Designing a nanobody against virulence-associated protein E

The target is virulence-associated protein E from Lachnospiraceae, or possibly one domain of it: MPEDTKAGMIQAFLDSHPGDTVCSKQLYKEALNHAFDEPKQWEIREINEIMNQCVTGWNYFSNPRMFAGYGRQKGWERENARTEPATDSGNGTEKIP

The starting nanobody, numbered sequentially along its chain, is: QVKLQESGGGLVQPGESLTLSCAVSVRDISYYDFGWYRQAPGKQREMVASITVGGFPHYLDSVKGRFTVSRDNTKNTVKLQMNSLKPEDTAIYYCNALDVKRSDGPEYWGQGTQVTVSS

Backbone model:
């Protein structure tokens, strides 16, 4: 698949993505339609280059975060991702029993 | 505040099927990833299946082909169809939700439902 086509698929995925974070494995499987295989190292590097050079509005993070199904991964977050201020949200005292 | 309630557990014989359901107490689950985890006594909790906001599933290798995870965003439910059950599938099964709209990504857990497959 040509690199320009992969960039277009990743951009389309990001444009419709409801979440504020993504990782390379997620982009490989879900944006590039590789549901049944695992990315090789060079495929991860290619995705990283696309995110670094062709995509705006997303910031890299190196402290791993949880991604359901992919585990703890480095990745990118939306540049304007919401961080809830410490307000009256202290009413959420629910705990896992 | 997100509350998760699992149901559908029980005692079954090897080779039988169960369907677990997770009812989610929010109006719109389209902003959550979900997971099914299990924990047997004396073992670490392990992810069995997950399903992303886009509907993409993942499976633990030992359940692949036997278990199917699904989500119904209109009914605010997540299901785990468990076929060809084996004694090693005996565990407490937990539903988990990960909020994908927040950079701090809070997780929510249900109380669990017991699945016992007789040996």
């Amino acid at each position: 698949m040509p690199e320009d086509t992969k960039a277009g698929m990743i951009q389309a995925f990001l444009d419709s993505h409801p979440g504020d974070t993504v990782c390379s494995k997620q982009l490989y499987k879900e944006a590039l339609n590789h549901a049944f295989d695992e990315p090789k190292q060079w495929e991860i590097r290619e995705i990283n280059e696309i995110m670094n050079q062709c995509v705006t509005g997303w910031n890299y993070f190196s402290n791993p975060r949880m991604f359901a199904g992919y585990g703890r991964q480095k990745g990118w977050e939306r540049e304007n991702a919401r961080t809830e201020p410490a307000t009256d949200s202290g009413n959420g005292t629910e705990k896992i029993p | 505040q997100v509350k998760l309630q699992e149901s559908g557990g029980g005692l079954v014989q090897p080779g039988e099927s169960l369907t677990l359901s997770c009812a989610v107490s929010v109006r719109d689950i389209s902003y959550y990833d979900f997971g099914w985890y299990r924990q047997a006594p004396g073992k670490q909790r392990e992810m069995v299946a997950s399903i992303t906001v886009g509907g993409f599933p993942h499976y633990l290798d030992s359940v692949k082909g036997r278990f199917t995870v699904s989500r119904d965003n209109t009914k605010n439910t997540v299901k785990l169809q468990m076929n060809s059950l084996k004694p090693e599938d005996t565990a407490i099964y937990y539903c988990n939700a990960l909020d994908v709209k927040r950079s701090d990504g809070p997780e929510y857990w249900g109380q669990g439902t017991q699945v016992t497959v007789s040996s």

Every structure and outcome here is computed rather than measured, with each effect found by comparing how a model rates the predicted interfaces.

Our first variant, G54->N/R102->L, ranks far higher than the start. Neither old residue holds a steady contact. Now N54, in CDR2, rests against the target's F13 and hydrogen-bonds to H17 and E30, while L102, in CDR3, lies against target R82, E84 and P85. Next door, the binder's S103 and D104 engage target R65, and S103 also bonds to the R82 backbone. We cannot divide the credit, but the pair becomes our working design.

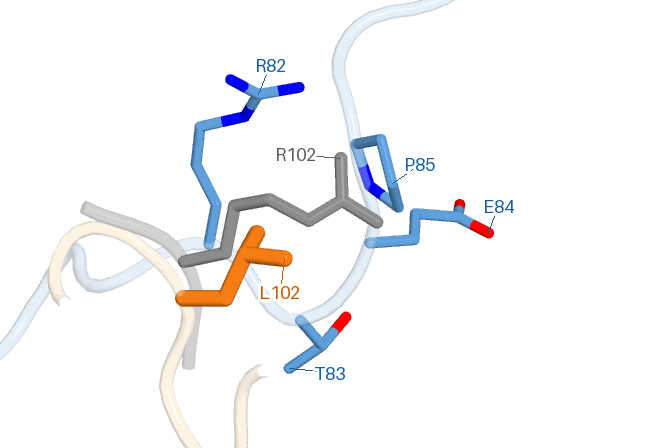
R102->L beside target R82, T83, E84 and P85, with the old side chain gray, the new one orange and the target blue. In every panel, a dashed line is a polar contact in that particular model; the description keeps to bonds found in a majority of the models.

With T52->S in CDR2, the design ranks far lower. Serine keeps the hydrogen bond to target E30 but loses threonine's close fit against that residue. The missing methyl group may help seat the loop, although the contacts hardly account for so large a drop.

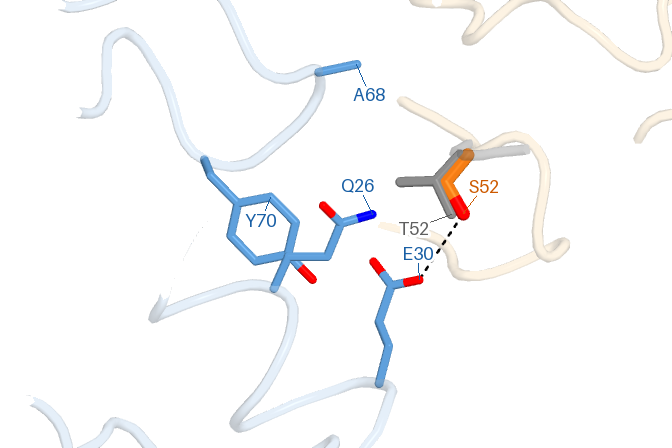
T52->S with target Q26, E30, A68 and Y70.

H58->N, also in CDR2, leaves the ranking about where it was. Histidine lies against target G69 and Y70, whereas asparagine only grazes F67 and A68, in a different pose. Because the whole binder sits differently, this says little about the position itself, and we keep histidine.

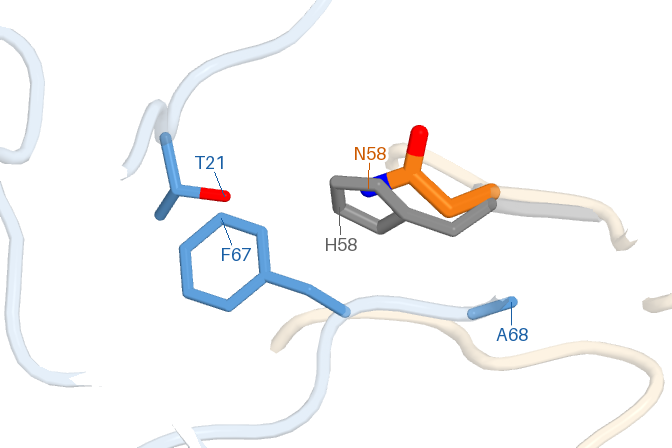
H58->N near target T21, F67 and A68, with the old binder laid onto the new pose.

Y31->N/S103->G ranks lower. In CDR1, the tyrosine ring leans on target P18, which the smaller asparagine scarcely reaches. In CDR3, S103 hydrogen-bonds to target R65, E77 and the R82 backbone, while glycine merely brushes T21 and R65. The pose shifts, and either loss could be responsible.

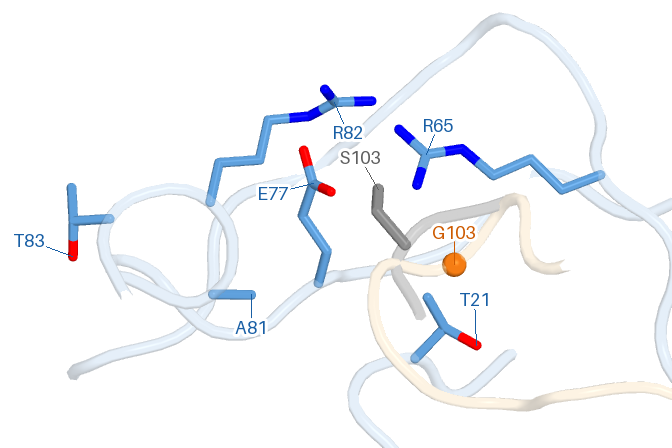
S103->G among target T21, R65, E77 and R82.

Two CDR2 swaps, S50->T/F56->P, send the design far lower in the ranking, and the model cannot place it reliably. In the working design, S50 sits against target A68 and bonds to the G69 backbone, while F56 covers K29, E30 and A35. Threonine may crowd the first site, and proline removes a broad ring and constrains the backbone, but we cannot tell which matters.

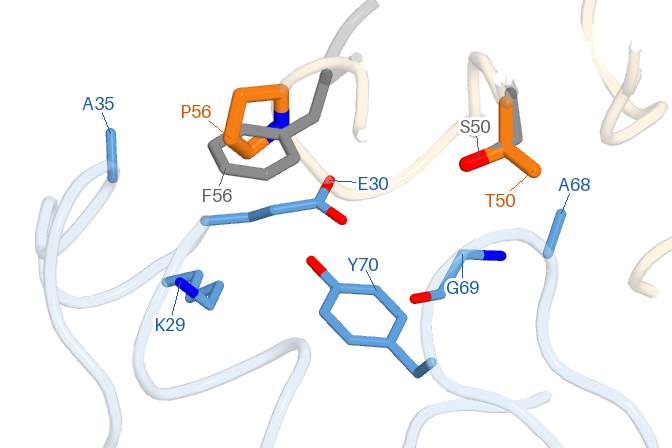
S50->T/F56->P laid onto the earlier pose, near target K29, E30, A35, A68 and G69.

T52->D/L98->W ranks far lower too, again without a dependable pose. Aspartate would put a negative charge where T52 bonds to the target's acidic E30. Tryptophan would need much more room where L98, in CDR3, meets target M66. Repulsion and crowding are both plausible.

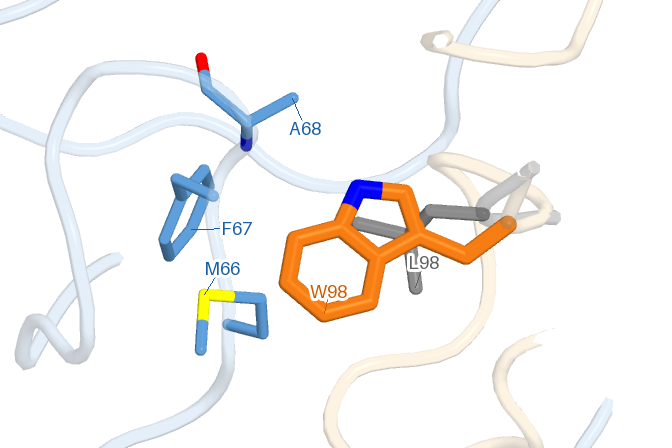
L98->W laid onto the earlier pose, beside target M66, F67 and A68.

For S50->M/S103->T, the ranking is lower. M50 still meets target A68 but has no hydroxyl for the G69 backbone, and T103 touches R65 without serine's hydrogen bonds. As the pose shifts, the binder's H58 bonds to G69 and its D104 forms a salt bridge with R72, but its T52, L98 and V100 lose contacts with E30, M66 and D20, respectively. The new bonds apparently do not make up for the losses.

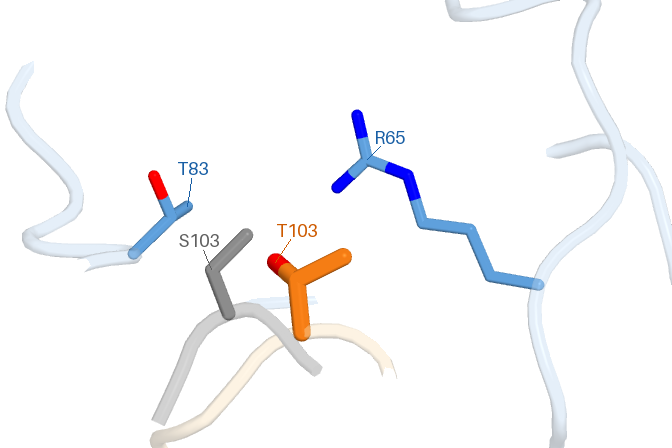
S103->T near target R65 and T83, with the old binder laid onto the new pose.

L98->M/L102->P makes no real difference to the ranking. Methionine, hydrophobic and similar in size, takes over leucine's contact with target M66. Proline gives up most of the contact around R82, the pose shifts, and the binder's S103 loses its backbone bond to R82. This suggests that leucine's contacts at 102 are dispensable. The working design stays as it is.

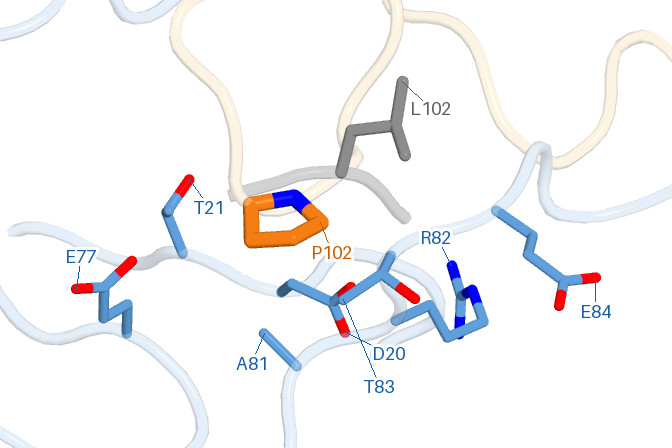
L102->P near target D20, R82, T83 and E84.

The single CDR3 swap V100->M ranks higher. Valine touches target G19 and makes a backbone bond with D20. Methionine keeps that bond, adds one from its backbone to T21, and reaches F67, a suitable partner for a long, flexible, nonpolar side chain. The binder's L98 now also meets F67 and A68, and its D33 bonds to the A68 backbone. This closer fit seems to outweigh losing the binder's Y31 contact with P18, its K101 salt bridge with D20 and its S103 bond to E77. We carry M100 forward.

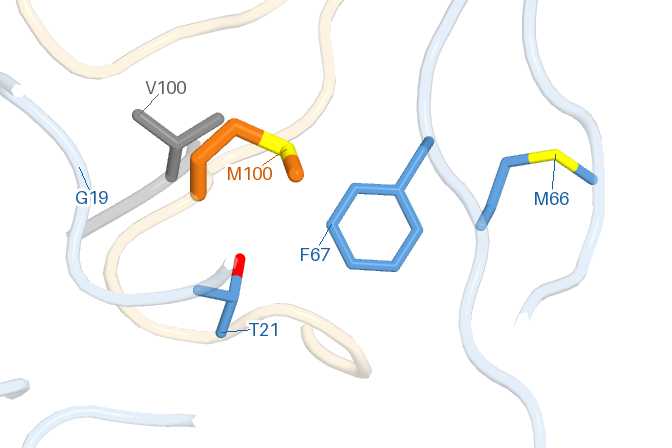
V100->M with target G19, T21, M66 and F67.

At the same position, M100->F ranks far lower, and the model finds no convincing placement. Phenylalanine is also hydrophobic, but its rigid ring may not fit beside target F67 while the backbone stays bonded to D20 and T21. Shape appears to matter here as well as hydrophobicity.

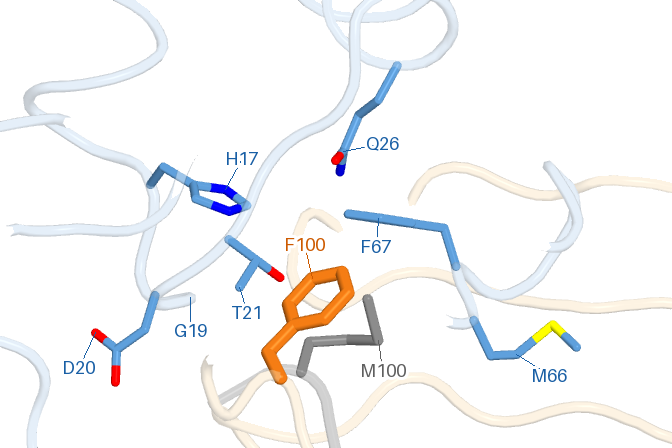
M100->F near target G19, D20, T21 and F67.

D33->E/N54->S drops far lower in the ranking. In CDR1, glutamate preserves aspartate's contacts with target A68. S54 keeps the bond to E30 but loses F13 and H17, and the binder's Y31 returns to P18. The visible losses point toward position 54, though the longer side chain at 33 could also contribute.

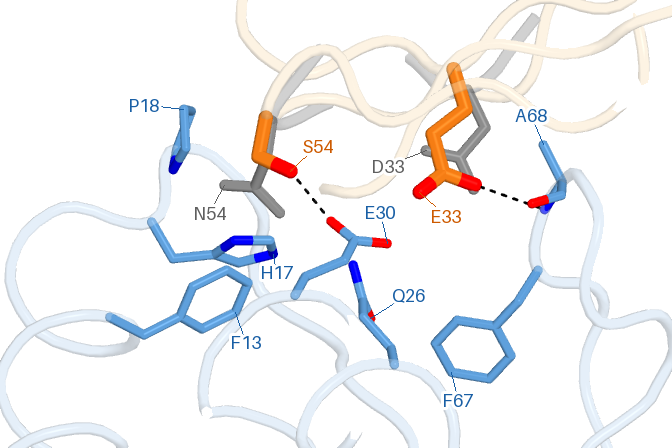
D33->E/N54->S with target F13, H17, E30, F67 and A68.

K101->D, a charge reversal in CDR3, ranks far lower and leaves the pose uncertain. By now the lysine only rests against target D20, without a salt bridge. Putting another aspartate beside D20 probably causes repulsion, right next to the backbone bonds that anchor the binder's M100.

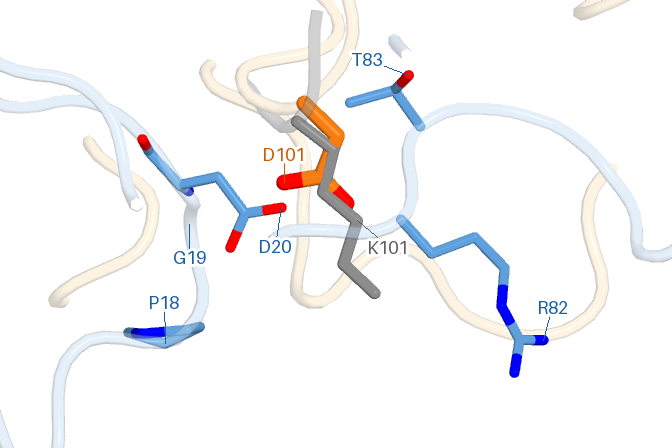
K101->D laid onto the earlier pose, near target P18, G19, D20 and R82.

D33->N also ranks far lower. Asparagine has nearly the same shape as aspartate, yet it loses the hydrogen bond to the target's A68 backbone and hardly contacts that residue. The binder's L98 loses F67 and A68, and its N54 trades E30 for Q26. A carboxylate is a stronger hydrogen-bond acceptor than an amide, so D33 may hold this part of the interface in register.

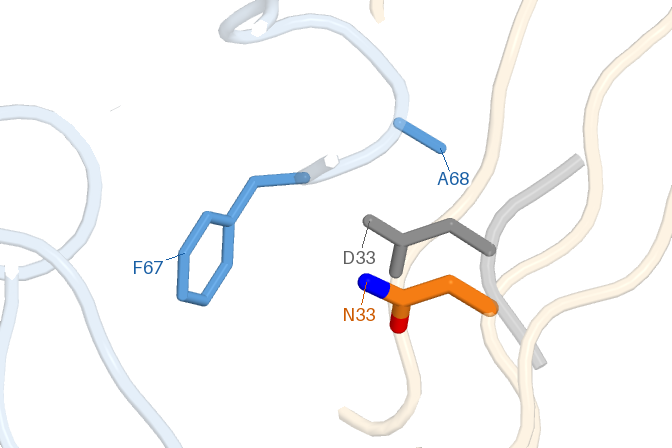
D33->N beside target F67 and A68.

With L98->P, the variant ranks far lower. Leucine spans target M66, F67 and A68, but proline meets only M66. The pose shifts, the binder's M100 loses F67 and its backbone bond with D20, and K101 leaves D20. New contacts with target N63, R65 and T83 do not compensate. Proline's short reach and constrained backbone probably reshape CDR3.

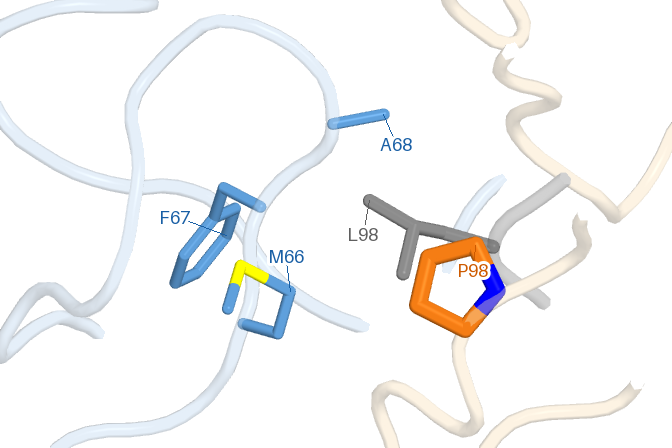
L98->P beside target M66, F67 and A68.

H58->F ranks about level with the working design. Phenylalanine lies against target G69 and Y70 just as histidine does, so histidine's polar nitrogens seem unnecessary here. With nothing gained, H58 stays.

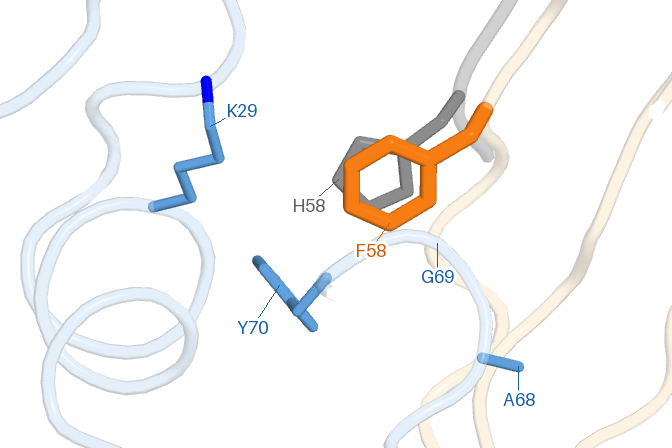
H58->F with target K29, A68, G69 and Y70.

N54->T/L102->R ranks higher and becomes the working design. Threonine gives up the bond to target H17 but keeps F13 and E30, plausibly offering its methyl to the ring and its hydroxyl to the acid. L102 no longer has a steady contact at this stage, whereas the restored arginine lies against target R82 and bonds to R65 through its own backbone. The binder's V53 gains H17, and the backbones of its D99 and M100 gain bonds to R65 and T21, respectively. Its T52 no longer presses on E30, and K101 leaves D20. Neither swap can be credited alone.

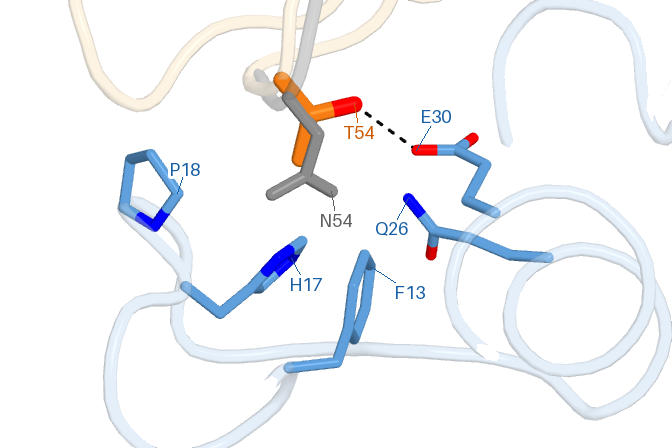
N54->T with target F13, H17, P18, Q26 and E30.

That variant is the best overall, ranking far higher than the start with a confidently predicted interface. Since position 102 is arginine again, it differs only by G54->T/V100->M: QVKLQESGGGLVQPGESLTLSCAVSVRDISYYDFGWYRQAPGKQREMVASITVTGFPHYLDSVKGRFTVSRDNTKNTVKLQMNSLKPEDTAIYYCNALDMKRSDGPEYWGQGTQVTVSS

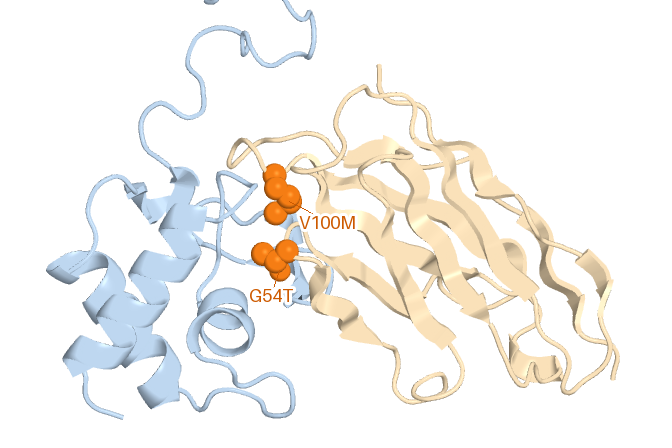
The final complex, with the target pale blue, the binder pale orange and the side chains that differ from the start as orange spheres.

So what does this target want? The predictions favor a close fit along its M66 to G69 stretch. On the binder, that means a flexible methionine at 100, a medium-sized hydrophobic residue at 98, and aspartate at 33 and serine at 50 to bond with the target's backbone. CDR3 adds backbone bonds to target D20, T21 and R65, and its S103 bonds to E77.

Around the target's helices, the predictions favor threonine or asparagine at binder position 54, reaching both F13 and E30. They also support keeping F56 and T52, although the role of T52 remains unclear. Positions 58 and 102 look more tolerant. They disfavor an acid at 101, a phenylalanine ring at 100, proline at 98, asparagine at 33 and serine at 52. Glycine or threonine at 103, proline at 56, tryptophan at 98 and aspartate at 52 also look risky, though each was tried only alongside another swap.